Student: The target is an XRE family transcriptional regulator from Bifidobacterium.

Target sequence: MTYENPVKDITTERIAELLKQRSITQMQYAEVLNVSQPVVSDKLAGKIVFTSKDIKKTAISLGVTTDYLFGLTDDANVIGKESYL

Starting minibinder: SLSRREIYELMLEGARKAKESGEESLTFESRGIVFYINPGYISAEESDDADDEPEEDPQDILKEITGGPAVDREDIDELIELLEEKVREA

Tutor: All structures and binding outcomes here are predictions from a modelled interface, not measurements.

Student: What comes of the binder mutations Val34→Ile, Gln59→Asn, Gly68→Lys and Asp72→Asn?

Tutor: A predicted gain, making this mutant the current lead. In helix 2, Gln59 rests against target Asn34, whereas the shorter Asn59 hydrogen-bonds to its backbone. Binder Ile34 now grazes target Thr51, and binder Tyr41 settles against target Asp42. Loop positions 68 and 72 make no steady contact before or after. The new hydrogen bond may help, but no mutation is isolated.

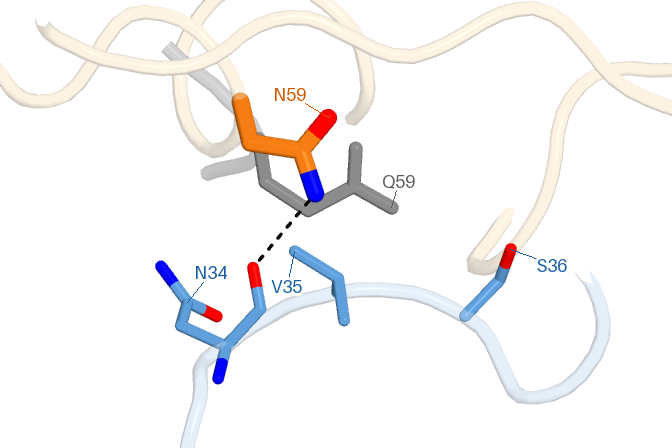
Gln59→Asn beside target Asn34, Val35 and Ser36, with the old side chain gray, the new one orange and target residues blue. Throughout, dashed lines are the polar contacts of just the one model drawn; the text follows the consensus of the predictions, so the two can differ.

Student: And Glu45→Asp, Glu46→Asp, Asp60→Asn and Lys63→Met on that lead?

Tutor: This mutant is predicted to bind worse. The shortened strand 3 acids keep their salt bridges, 45 to target Lys43 and 46 to target Lys53. Asn60 still hydrogen-bonds to target Asn34, but Met63 cannot make the bond that Lys63 offers that residue. That loss or the acids' shorter reach may be responsible.

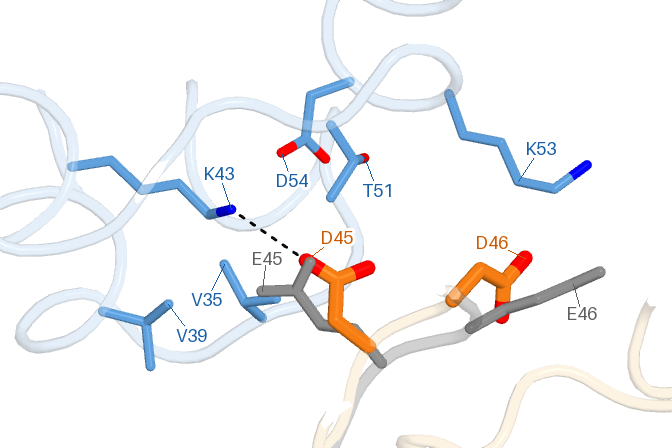
Glu45→Asp and Glu46→Asp near target Lys43, Thr51, Lys53 and Asp54.

Student: What about Glu45→Lys, Glu46→Gln, Asp48→Glu and Glu53→Val?

Tutor: A large predicted loss, with no reliable placement of the binder. The mutant removes the acids that pair with target Lys43 and Lys53, and lengthens the loop aspartate that hydrogen-bonds to target Ser52. A lysine facing Lys43 plausibly adds repulsion.

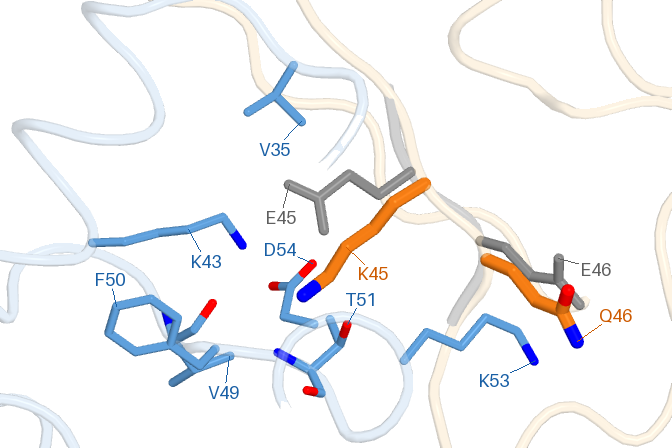
Glu45→Lys and Glu46→Gln laid onto the earlier design's pose, near target Lys43, Lys53 and Asp54.

Student: How do Tyr41→Trp, Asp48→Ala, Lys63→Arg and Ala70→Val fare?

Tutor: They are computed to be strongly unfavorable, and the new contacts are uncertain. In the current lead, Tyr41 on strand 3 lies against target Pro38, Val39 and Asp42, hydrogen-bonding to the last. Tryptophan is bulkier and lacks the hydroxyl, while Ala48 has no side-chain group to bond with target Ser52. Either could matter.

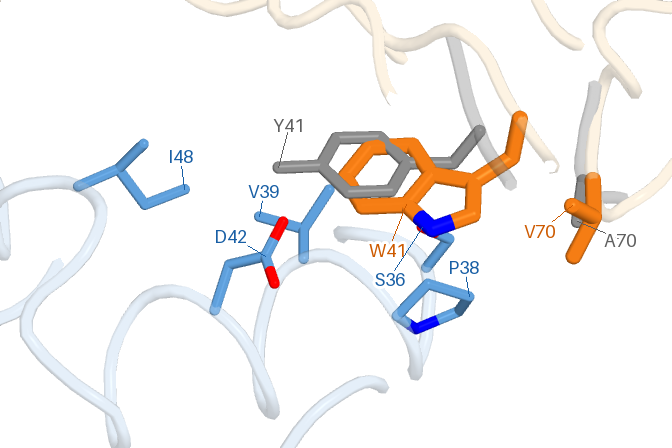
Tyr41→Trp and Ala70→Val with target Ser36, Pro38, Val39 and Asp42.

Student: Suppose the mutations are Tyr41→Met, Glu46→Asp, Ser47→Asn and Asp48→Asn.

Tutor: That is a much poorer predicted binder, without a dependable pose. Binder Ser47 has no steady contact to lose. Methionine gives up the ring and hydroxyl facing target Pro38 and Asp42, and Asn48 removes a charge beside target Ser52, so both patches may suffer.

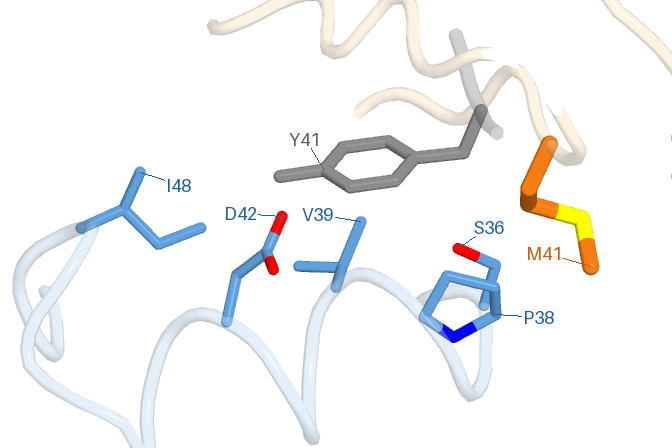
Tyr41→Met among target Pro38, Val39 and Asp42.

Student: What happens with Glu46→Tyr and Asp48→Glu?

Tutor: The modelled interface deteriorates sharply, leaving no trustworthy arrangement. Tyrosine cannot replace the salt bridge from Glu46 to target Lys53. Glu48 keeps its charge, but its extra methylene may misalign the hydrogen bonds to target Ser52.

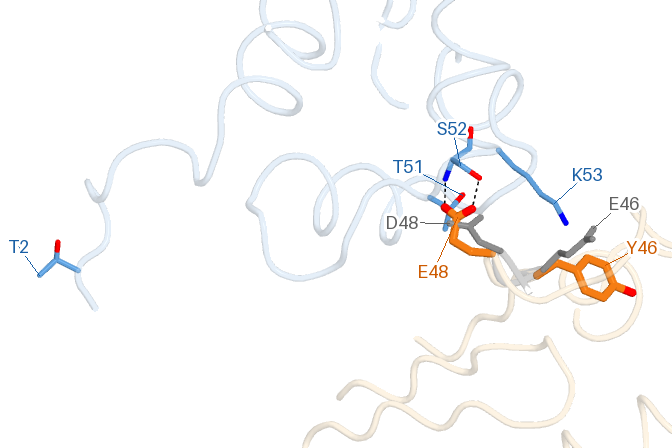
Asp48→Glu and Glu46→Tyr beside target Thr51, Ser52 and Lys53.

Student: And Tyr41→Leu with Asp60→His?

Tutor: The mutant is predicted to bind far worse, and its position is unresolved. Leucine is hydrophobic but cannot reproduce tyrosine's hydrogen bond to target Asp42. Histidine may also disturb the bond from binder Asp60 to target Asn34, so the blame cannot be divided.

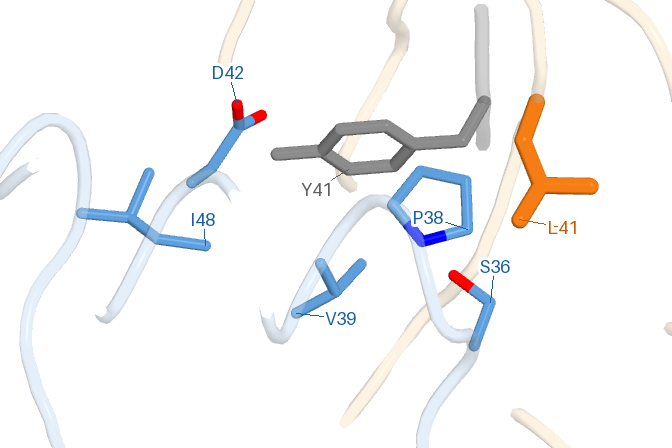
Tyr41→Leu near target Pro38, Val39 and Asp42.

Student: What do Asn38→Ser, Glu46→Ile, Asp48→Phe and Ala70→Pro give?

Tutor: A heavy predicted loss, with no clear docking. Binder Asn38 and Ala70 only skim the target in the current lead. The likelier cause is placing hydrophobic side chains at 46 and 48, where acids serve target Lys53 and Ser52.

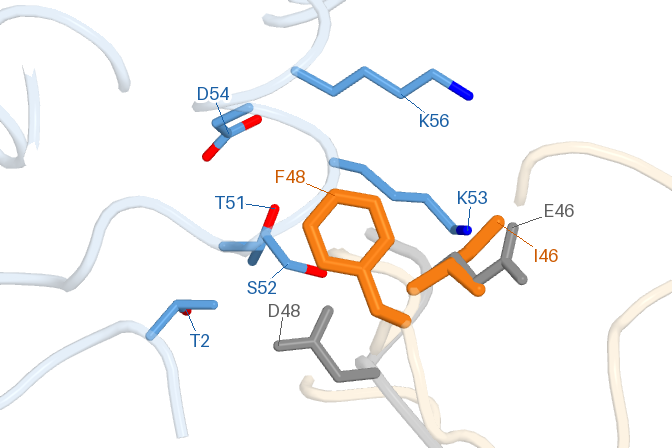
Asp48→Phe and Glu46→Ile laid onto the earlier design's pose, by target Thr51, Ser52 and Lys53.

Student: How about Tyr36→Val and Asp60→Tyr?

Tutor: The pair is computed to be highly unfavorable, and no convincing complex emerges. Tyr36 on strand 2 leans on target Ile48, which the small valine may not reach. Tyr60 meanwhile puts a bulky ring where aspartate hydrogen-bonds to target Asn34.

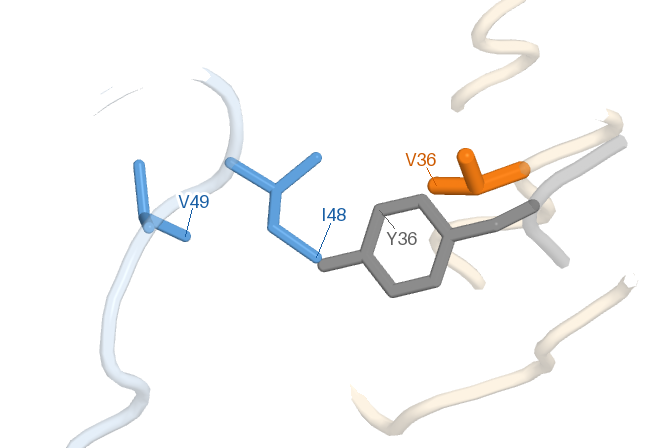
Tyr36→Val next to target Ile48 and Val49.

Student: And Asn38→Leu with Glu45→Asn?

Tutor: A poorer predicted binder, whose pose is uncertain. Binder Asn38 lightly contacts target Asp42 and Ile48. Glu45 pairs with target Lys43 but also sits near the like-charged target Asp54. A neutral amide would ease that repulsion while forfeiting the salt bridge, possibly a bad trade.

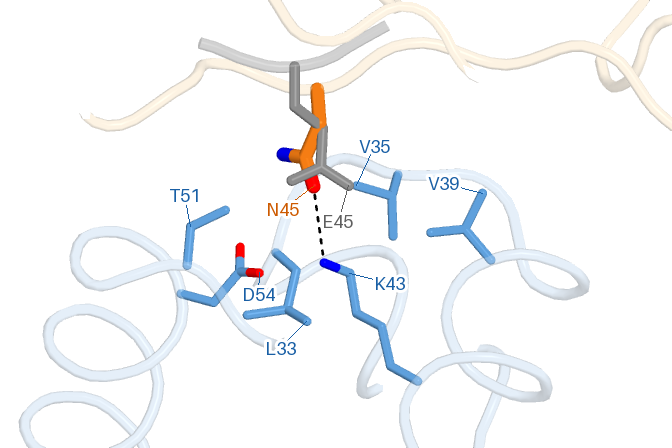
Glu45→Asn with target Val35, Lys43 and Asp54.

Student: What follows from Tyr41→Glu and Asp48→Asn?

Tutor: Predicted binding is far worse, and the binder finds no definite seat. Glu41 would bring negative charge toward target Asp42 while uncovering target Pro38 and Val39. Asn48 could in principle still hydrogen-bond to target Ser52, but its separate effect is unknown.

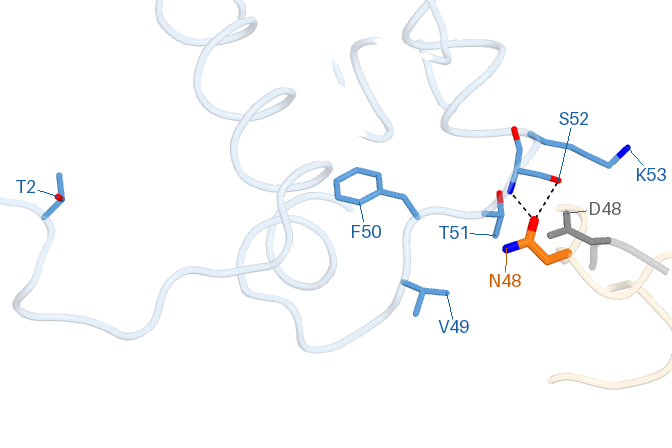
Asp48→Asn beside target Thr51, Ser52 and Lys53.

Student: What if Ile34→Val, a reversion, comes with Gly40→Phe?

Tutor: The modelled interface deteriorates. On strand 2, Val34 loses isoleucine's faint touch on target Thr51, while loop position 40 has no steady contact either way. The contacts explain little here; perhaps the loop needs glycine's flexibility.

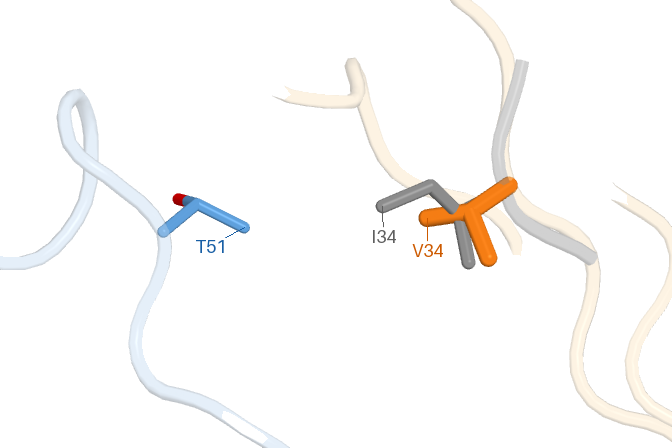
Ile34→Val near target Thr51.

Student: Where do Asn38→His, Tyr41→Trp, Glu45→Asp and Ala70→Gln leave the design?

Tutor: With a large predicted loss and no pose firm enough to interpret. Larger side chains at 38, 41 and 70 may crowd the target surface around Ser36, Pro38 and Asp42. Asp45 keeps its bridge to target Lys43 in an earlier mutant, making it a weaker suspect.

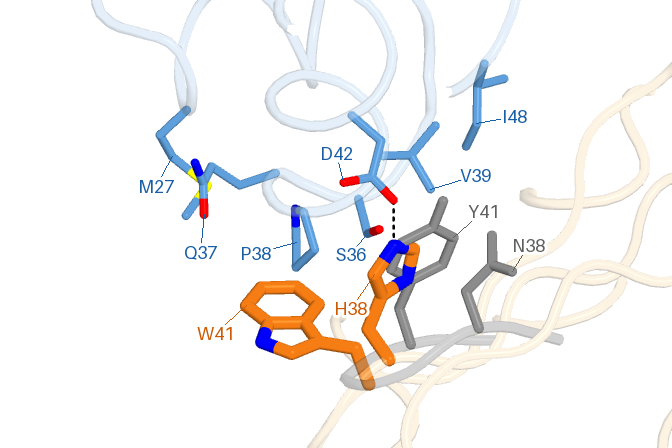
Tyr41→Trp and Asn38→His around target Pro38, Val39, Asp42 and Ile48.

Student: And Glu46→Asn plus Lys63→Asn?

Tutor: They are computed to be very unfavorable, leaving the binding mode undefined. Asn46 lacks the charge that pairs with target Lys53, and Asn63 may be too short to keep lysine's hydrogen bond from helix 2 to target Asn34.

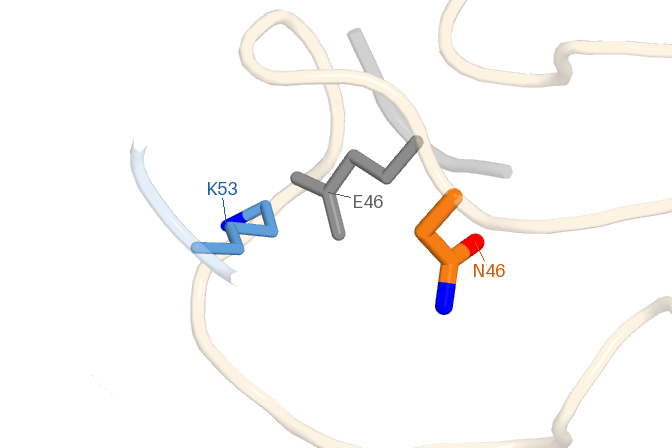
Glu46→Asn beside target Lys53.

Student: What about Ile37→Ser and Asp57→Asn?

Tutor: The modelled interface improves greatly, and this mutant becomes the current lead. Position 37 on strand 2 makes no steady target contact as either residue. In the loop, Asn57 nestles against target Asn34, where Asp57 makes a hydrogen bond.

Elsewhere, binder Tyr36 gains contact with target Val39, binder Ser43 hydrogen-bonds to target Ser36, and the backbone of binder Ser47 bonds to target Lys53. Binder Glu46 loses its packing against Lys53 but keeps the salt bridge. Also gone are the bonds from binder Asn59 to target Asn34's backbone and from binder Lys63 to Asn34. The binder may be seating itself differently, since the mutated residues' own contacts do not explain the gain.

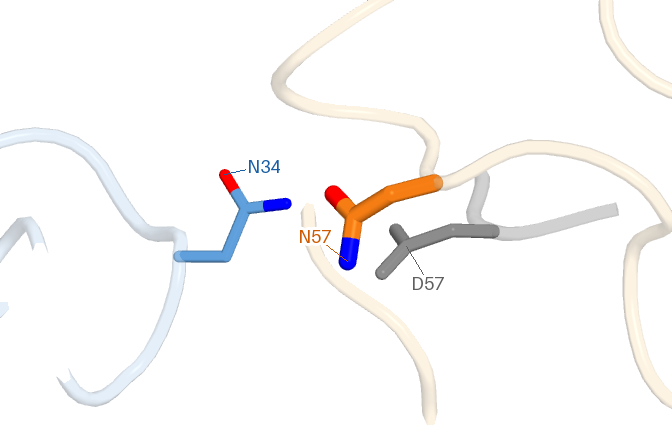
Asp57→Asn beside target Asn34.

Student: How do Glu45→Phe and Asn59→Leu affect that lead?

Tutor: They bring a predicted loss. Phe45 lies against target Val35 and Val39 but gives up the salt bridge to target Lys43. Leu59 still meets Val35 but loses its hydrogen bond to target Asn34, and binder Asn57 and Asp60 let go of Asn34 too. New contacts, including a bond from binder Asn38 to target Asp42, apparently do not compensate.

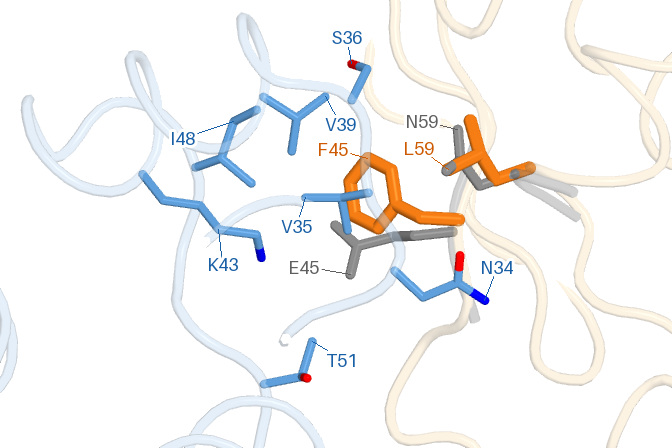
Glu45→Phe and Asn59→Leu with target Asn34, Val35, Val39 and Lys43.

Student: And Tyr36→Arg, Tyr41→Arg, Glu53→Asp and Ala70→Asn?

Tutor: A far poorer predicted binder, with no credible placement. The two tyrosines and Ala70 cover target Pro38, Val39 and Ile48, a nonpolar patch that charged or polar replacements probably suit badly. Asp53 also shortens an acid that reaches target Lys53.

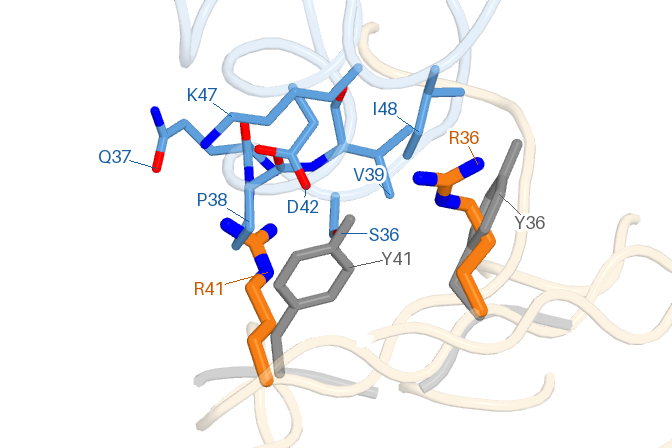
Tyr41→Arg and Tyr36→Arg laid onto the earlier design's pose, near target Pro38, Val39, Asp42 and Ile48.

Student: What happens with Tyr36→His, Asp48→Asn, Asn57→Leu and Asp60→Leu?

Tutor: The mutant is predicted to bind much worse. His36 keeps contact with target Ile48 but loses target Val39. Leu57 still rests on target Asn34, yet binder positions 59 and 60 stop hydrogen-bonding to it. Asn48 preserves aspartate's contacts, and binder Glu46 gains a salt bridge to target Lys57. That points toward positions 36 and 60, although the missing charge at 48 could contribute.

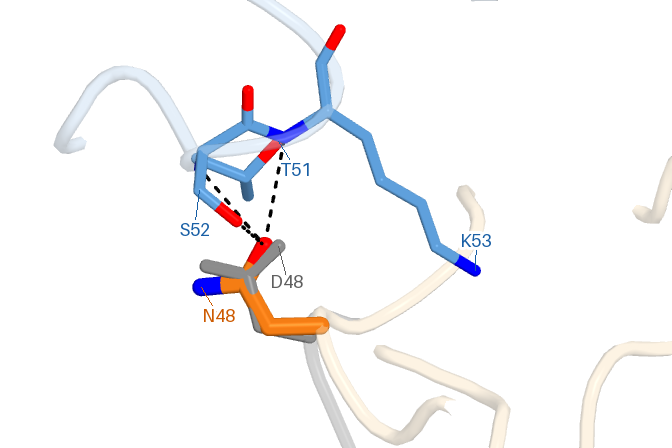
Asp48→Asn with target Thr51, Ser52 and Lys53.

Student: Which design is best overall?

Tutor: The one carrying Val34→Ile, Ile37→Ser, Asp57→Asn, Gln59→Asn, Gly68→Lys and Asp72→Asn. It is predicted to bind far better than the start, with a confidently modelled interface.

Final sequence: SLSRREIYELMLEGARKAKESGEESLTFESRGIIFYSNPGYISAEESDDADDEPEENPNDILKEITGKPAVNREDIDELIELLEEKVREA

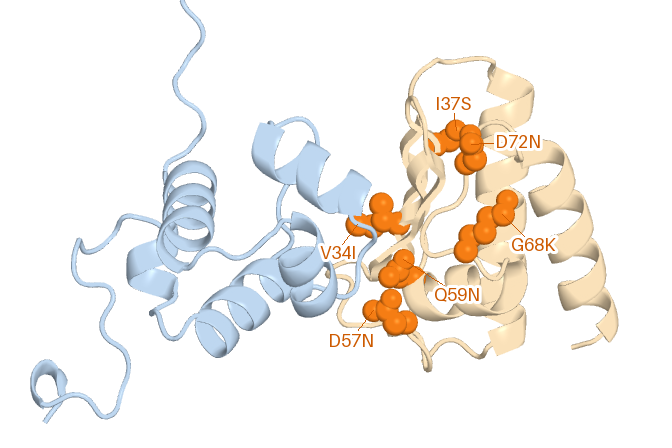
The whole final complex, with the target pale blue, the binder pale orange and side chains that differ from the start as orange spheres.

Student: So what does this target want from a binder?

Tutor: Since the mutations come in groups, each position's preference is an inference. The predictions favor tyrosines at binder positions 36 and 41, covering target Pro38, Val39 and Ile48, with Tyr41 hydrogen-bonding to target Asp42. They favor glutamates at binder 45, 46 and 53 for target Lys43 and Lys53, and aspartate at binder 48 for the side chain and backbone of target Ser52. Small polar residues complete the interface: binder Ser43 meets target Ser36, while binder Asn57, Asn59 and Asp60 gather around target Asn34.

The predictions argue against replacing either tyrosine, even with another aromatic, against neutralizing or resizing the acids at 45, 46 and 48, and against trading the hydrogen bonds to target Asn34 for hydrophobic bulk.